Interviewer: The target is a bacterial PIN domain nuclease: MKYLFDTHVMLWFLEDSDELSKRAKQILKNGEHELFWSAASYWELTVKLSLGKLKLQKGWQGLLEQEKKVNRIVDLPIYERHCEPHVTLPWIHRDPFDRLLICQAISEKLILLTKDETIRQYPVKTAW

The starting binder is a nanobody, numbered sequentially: EVQLVESGGGLVQAGGSLRLSCVASGIDLSTSKMAWYRQPPGNERDWVATIRLLTLEYADSVKGRFTVSRDNAKNTLYLQMNSLEPEDTATYYCWDRSSDIWGQGTLVTVSS

Folding the sequences together gives this model.
């Protein structure tokens, strides 16, 4: 199975947070699954850092890269084909980061690992 | 066996700065969730700051004045305290989540 997840899920996973459901933990720890993390989520991370809404320790860039390798998390670039579904994507909510991830998941046939019930209303597979 | 030893406490004037150290043994500090707590005289122990693998969190009362960090090579957790106020007077403790071990504490006294 191929999963895509956002910045919150990335941090919750790497830090063993109780915010993860039992199923989400099992999915993320199962070596048979392919795990993807979008460049859009990295951009969102940097936005939160610049605004002071998130604080990370010194050296976080290197730590994050090491953890992605250890956990076999594949970086997902943003391609034009990922953006194309946005033209017809219903306006259920306004979050541009979520909408881009939904479009990437549609285009690449990924399952969104998400806690957000609103995302279930989109034409995308979800799990939690 | 996990051991945590705090140091760096002392007497400092209001507006001053102090850096506390917590030397850990028996754990790999780089992957541990650790925290600083403080106990003002005659009061309960209060949370100050938490450091995880990537993220940092602070109590509202210390945001912008205190900084938690770690040095993995020395297996040491730090608390840099700036713009100290008399209400920061307390015994400061470090704590490790996984072992539930506390240090002995180091006293910080902030005078007017």
């Amino acid at each position: 199975m191929k999963y895509l997840f956002d910045t919150h899920v990335m941090l919750w996973f790497l830090e063993d947070s109780d915010e993860l459901s039992k199923r989400a933990k099992q999915i993320l720890k199962n070596g048979e699954h392919e795990l993807f993390w979008s460049a859009a989520s990295y951009w969102e991370l940097t936005v939160k850092l610049s605004l002071g809404k998130l604080k990370l320790q010194k050296g976080w860039q290197g730590l994050l890269e090491q953890e992605k390798k250890v956990n076999r998390i594949v970086d997902l670039p943003i391609y034009e084909r990922h953006c194309e579904p946005h033209v017809t994507l219903p306006w259920i909510h306004r979050d541009p980061f979520d909408r881009l991830l939904i479009c990437q998941a549609i285009s690449e046939k990924l399952i969104l690992l998400t806690k957000d019930e609103t995302i279930r209303q989109y034409p995308v597979k979800t799990a939690w | 066996e996990v051991q945590l030893v705090e140091s760096g406490g002392g007497l400092v004037q209001a507006g001053g700065s102090l850096r506390l150290s917590c030397v850990a043994s028996g754990i790999d500090l780089s992957t541990s969730k650790m925290a600083w707590y403080r106990q003002p005289p005659g009061n309960e122990r209060d949370w100050v700051a938490t450091i995880r693998l990537l993220t940092l969190e602070y109590a509202d009362s210390v945001k912008g004045r205190f900084t938690v960090s770690r040095d993995n090579a020395k297996n040491t957790l730090y608390l840099q305290m700036n713009s100290l106020e008399p209400e920061d007077t307390a015994t400061y403790y470090c704590w490790d989540r996984s072992s539930d071990i506390w240090g002995q504490g180091t006293l910080v006294t902030v005078s007017s």

Designer: All structures and binding outcomes here are computed predictions, not measurements.

Interviewer: The first step is T55N. Binder T55, in CDR2, touches target L11 and L56 and hydrogen-bonds to target E15. What happens?

Designer: The replacement is expected to hurt badly, and no reliable binding pose emerges. Asparagine probably cannot reproduce threonine's compact pairing of a hydroxyl for bonding and a methyl for packing.

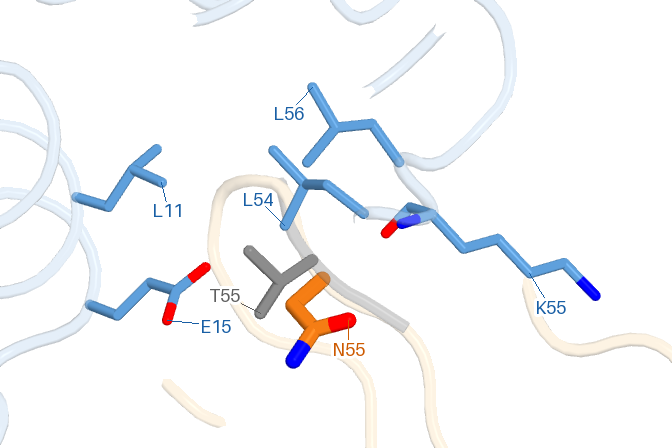
Binder T55N, with the old side chain gray, the new one orange, and target residues including L11, E15 and L56 blue. In every panel, a dashed line is a polar contact in that particular model; the text counts only contacts that most of the models share.

Interviewer: And L54I/Y58N? Binder L54 lies against target L11, W60 and L63, while binder Y58 rests on target K55.

Designer: By the model, binding is far less likely. The pose is uncertain, and either replacement could be responsible.

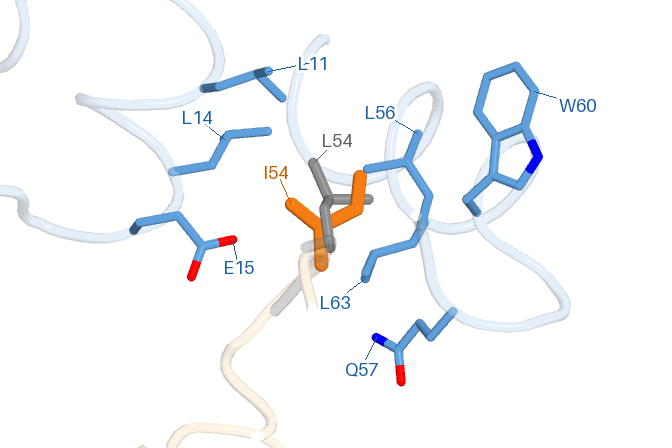
Binder L54I beside target L11, W60 and L63.

Interviewer: What about S30G, at a CDR1 serine with no lasting target contact?

Designer: Predicted binding is about the same. Glycine makes no stable contact either, which may explain why. The starting design remains the running best.

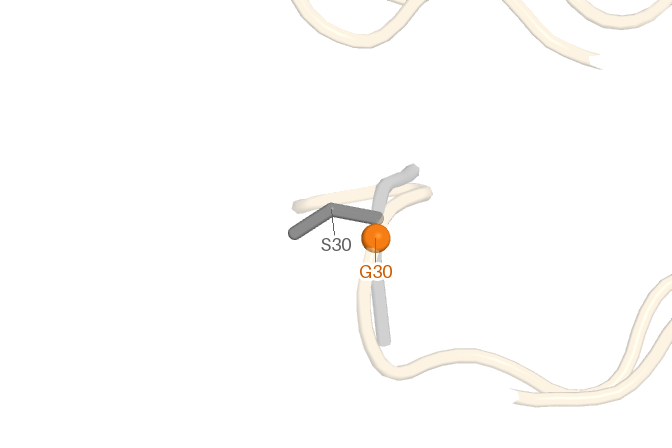
Binder S30G, with no target residue close enough to show.

Interviewer: Binder R52 leans on target E15 and has a backbone hydrogen bond with target Q57. How does R52I fare?

Designer: It is expected to hurt greatly, leaving no dependable pose. Losing a positive charge beside a glutamate is a plausible cause.

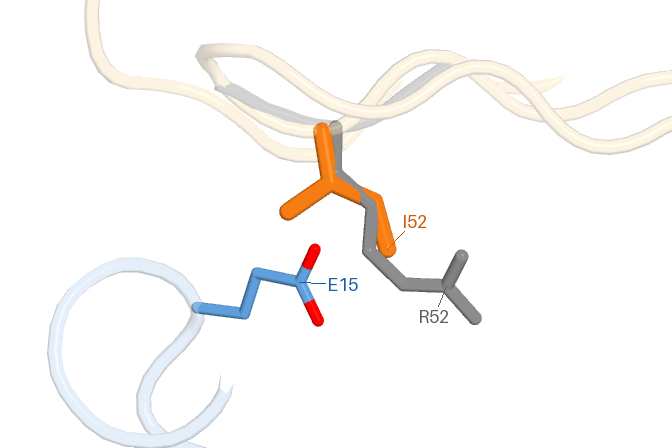
Binder R52I beside target E15.

Interviewer: R52H/L56Q changes that arginine along with binder L56, which pairs backbones with target K55 and touches target L56 and Q57. The result?

Designer: The model finds binding much less likely and cannot place the nanobody reliably. Histidine is mostly uncharged and glutamine is more polar than leucine, so both may contribute.

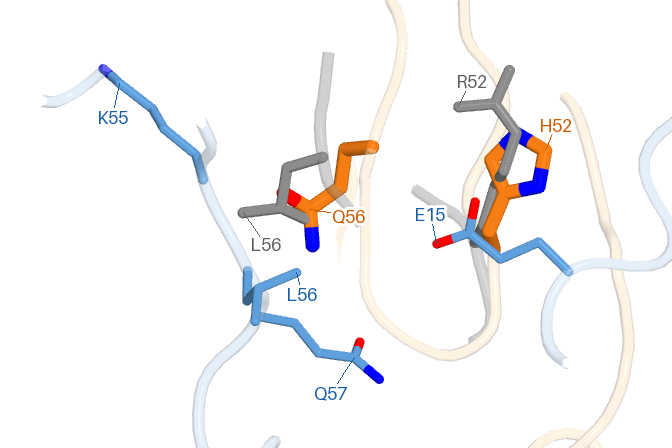
Binder R52H/L56Q with target E15, K55, L56 and Q57.

Interviewer: What of L54H/Y58R, at the binder leucine facing target W60 and the tyrosine on target K55?

Designer: The pair is expected to hurt severely, and its contacts are unresolved. Histidine may suit the hydrophobic patch poorly, or arginine may repel the target lysine.

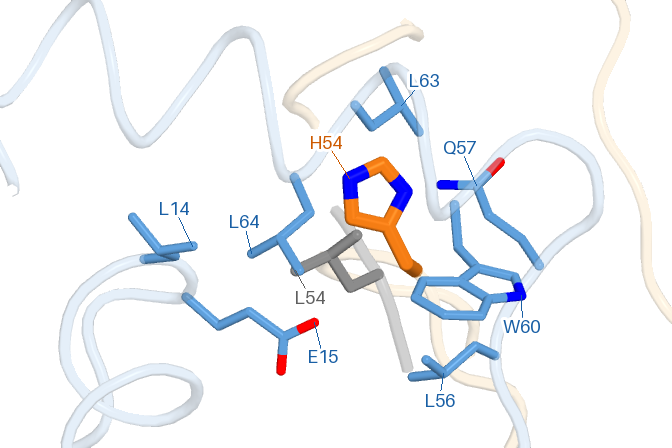
Binder L54H, overlaid on the earlier pose, near target W60, L63 and L64.

Interviewer: Binder L53 touches target L14 and E67, with a backbone hydrogen bond to target Q57. What does L53P do?

Designer: It makes binding far less likely in the model, with no settled pose. Proline restricts the backbone and lacks an amide hydrogen, which could disrupt this loop.

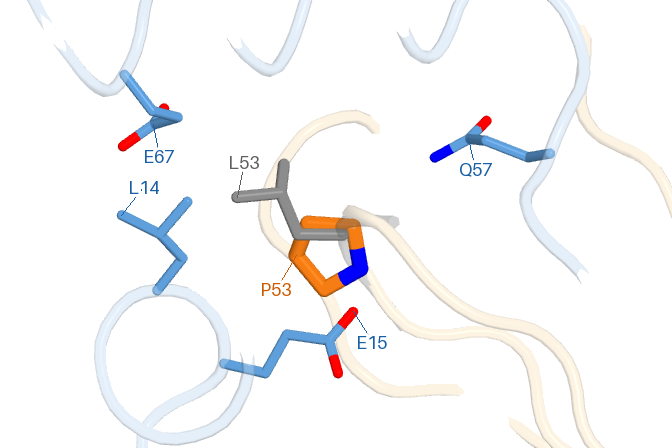
Binder L53P, overlaid on the earlier pose, near target L14, Q57 and E67.

Interviewer: And L54G? Besides its hydrophobic contacts, binder L54 makes backbone hydrogen bonds to target E15 and Q57.

Designer: That is expected to hurt a great deal. No clear pose remains, probably because glycine removes the packing side chain and loosens the backbone.

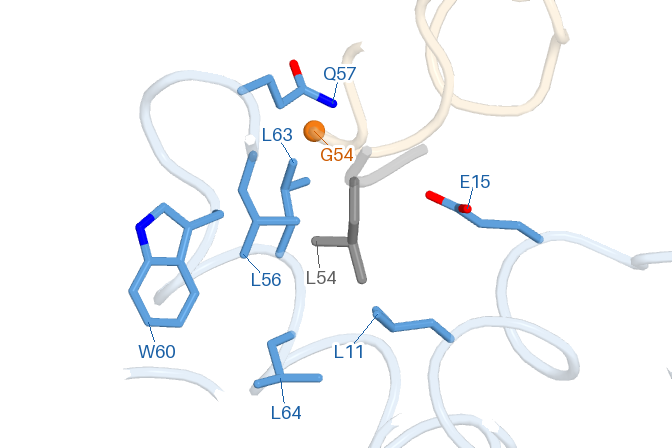
Binder L54G, overlaid on the earlier pose, near target L11, W60 and L63.

Interviewer: How about L53N, at the binder leucine against target L14 and E67?

Designer: Binding becomes much less likely, by the model, and the placement is uncertain. Asparagine is close to leucine in size, suggesting that nonpolar character matters.

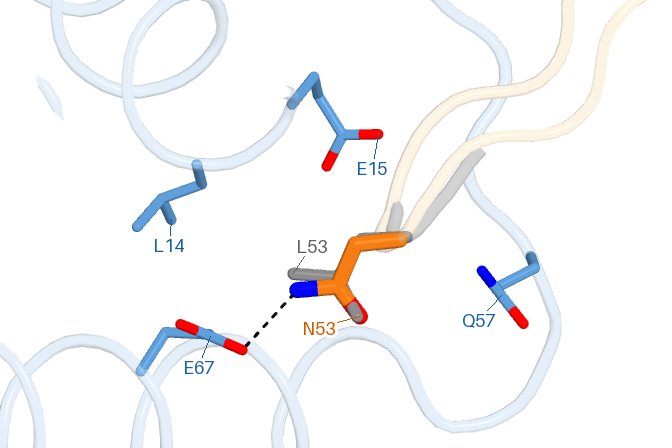
Binder L53N beside target L14 and E67.

Interviewer: L53Y/T55K replaces that leucine and the binder threonine bonded to target E15. What follows?

Designer: Together they are expected to hurt sharply, with no trustworthy pose. Lysine could in principle pair with the glutamate, but either larger side chain may crowd the site.

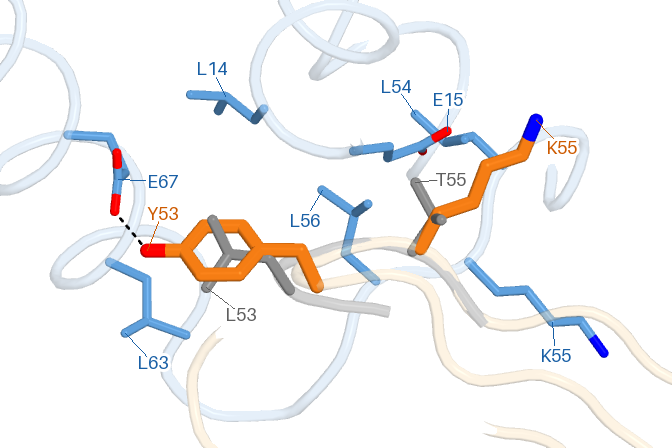
Binder L53Y/T55K with target L14, E15, L56 and E67.

Interviewer: And L53I, again at the contact with target L14 and E67?

Designer: Even this isomer is far less likely to bind, by the model, and its pose is unclear. Branching next to the backbone may fit poorly, so hydrophobicity alone seems insufficient.

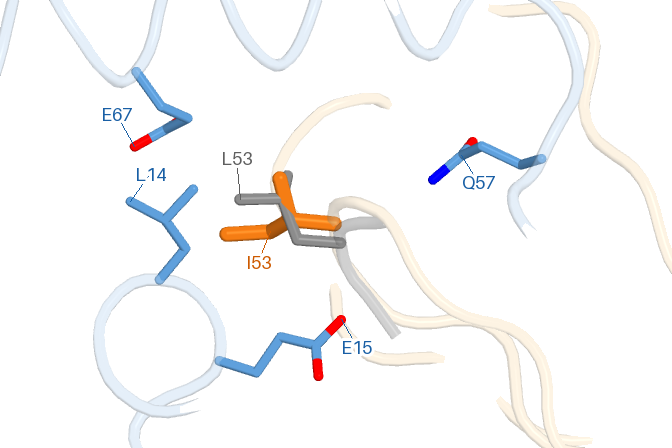
Binder L53I beside target L14 and E67.

Interviewer: L54I/L56F changes the binder leucines resting on target W60 and Q57, respectively. How does it do?

Designer: It is expected to hurt heavily, and no convincing arrangement appears. Both positions stay hydrophobic, which points to shape, though the two effects cannot be separated.

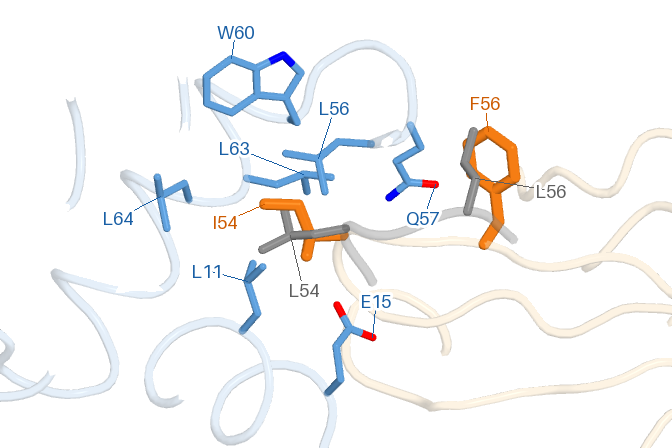
Binder L54I/L56F with target L11, L56, Q57 and W60.

Interviewer: Binder D100, in CDR3, has no regular contact with the target. What about D100N?

Designer: The model makes it less likely to bind. The pose becomes unreliable, and the contacts do not explain why.

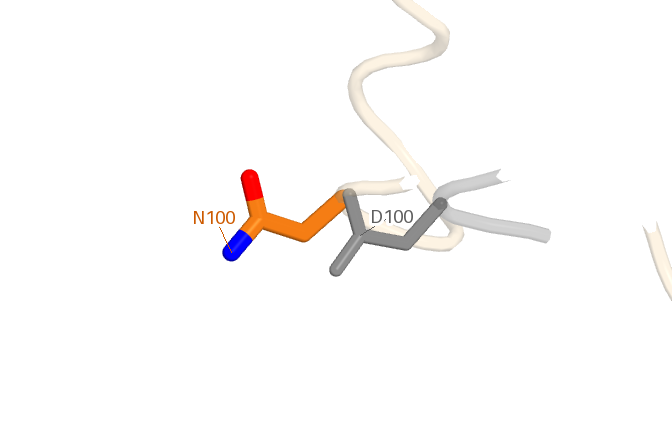
Binder D100N, with no target residue near enough to draw.

Interviewer: Still on the starting design, what does R52K do at the contact with target E15?

Designer: It is expected to help, and becomes the running best. Lysine still touches target E15, the backbone bond to target Q57 drops out, and binder L56 gains packing against target K55. Keeping the charge on a slimmer side chain may let the loop settle better.

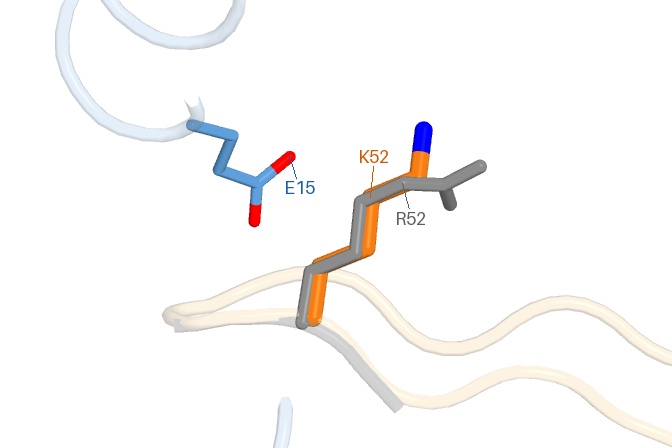
Binder R52K beside target E15.

Interviewer: Next is K33T/R97K. Binder K33, in CDR1, has no persistent target contact, while R97, in CDR3, forms a salt bridge with target D18. The outcome?

Designer: This design is more likely to bind, by the model, so both replacements join R52K in the running best. Neither new residue holds a target contact and the salt bridge is gone, so the contacts leave the gain unexplained.

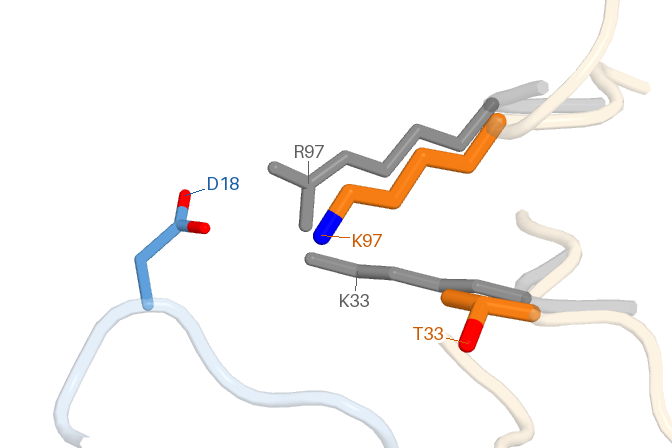
Binder K33T/R97K with target D18.

Interviewer: And L53R/L54I? Binder L53 meets target L14 and E67, and binder L54 meets target L11, W60 and L63.

Designer: The pair is expected to hurt, so the running best stands. Arginine forms a salt bridge with target E67 and a hydrogen bond to the backbone of target L14, but loses the packing on that leucine. Isoleucine keeps target W60 and L63 while trading packing on L11 for E15. The lost hydrophobic contacts may outweigh the new polar ones.

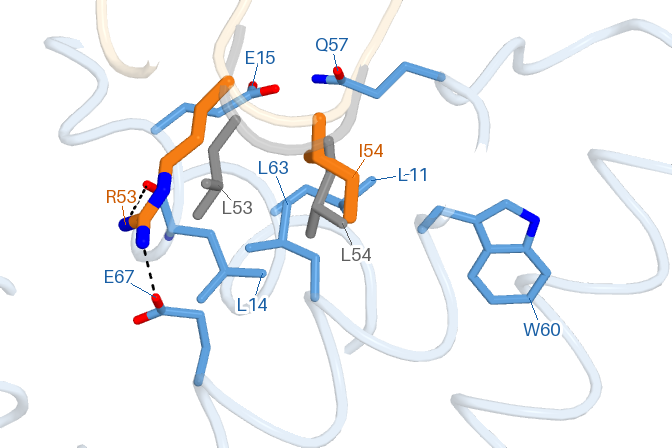
Binder L53R/L54I with target L11, L14, W60 and E67.

Interviewer: What about T31R? Binder T31, in CDR1, makes no consistent target contact.

Designer: By the model, binding is more likely, and the replacement is kept. Arginine reaches target E67 and forms a salt bridge, probably adding attraction without sacrificing a CDR2 leucine.

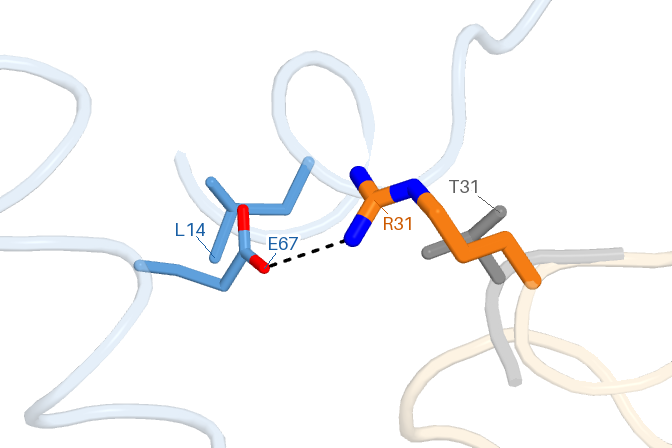
Binder T31R near target L14 and E67.

Interviewer: Which design is best overall?

Designer: The one carrying T31R/K33T/R52K/R97K. It is far more likely to bind than the start, by the model, although its interface is predicted with only moderate confidence.

Its sequence is: EVQLVESGGGLVQAGGSLRLSCVASGIDLSRSTMAWYRQPPGNERDWVATIKLLTLEYADSVKGRFTVSRDNAKNTLYLQMNSLEPEDTATYYCWDKSSDIWGQGTLVTVSS

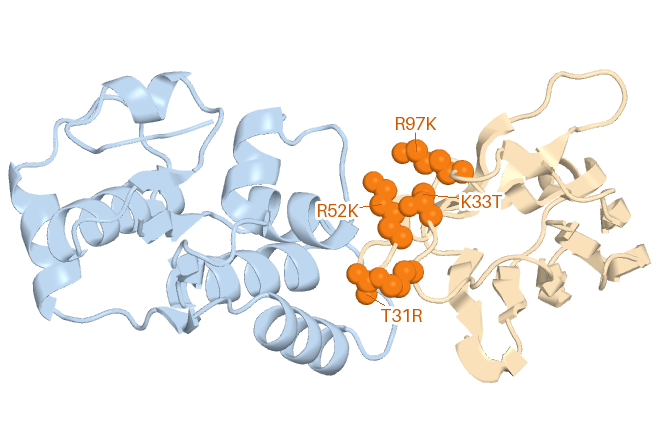
The final complex, with the target pale blue, the binder pale orange and the side chains that differ from the start as orange spheres.

Interviewer: What does this target want from a binder?

Designer: The predictions favor an interface carried by CDR2. Leucines at binder 53 and 54 cover the helical patch of target L11, L14, W60 and L63, and threonine at binder 55 hydrogen-bonds to target E15. Binder L56 and Y58 lie along the target loop around K55, though they change only in paired replacements, so their individual importance is uncertain.

Around that core, the predictions favor positive side chains near the glutamates: lysine at binder 52 beside target E15, and arginine at binder 31 reaching target E67. They disfavor losing the charge at binder 52, putting proline at 53 or glycine at 54, and altering the shape or polarity of binder 53 to 55, even from leucine to isoleucine at 53.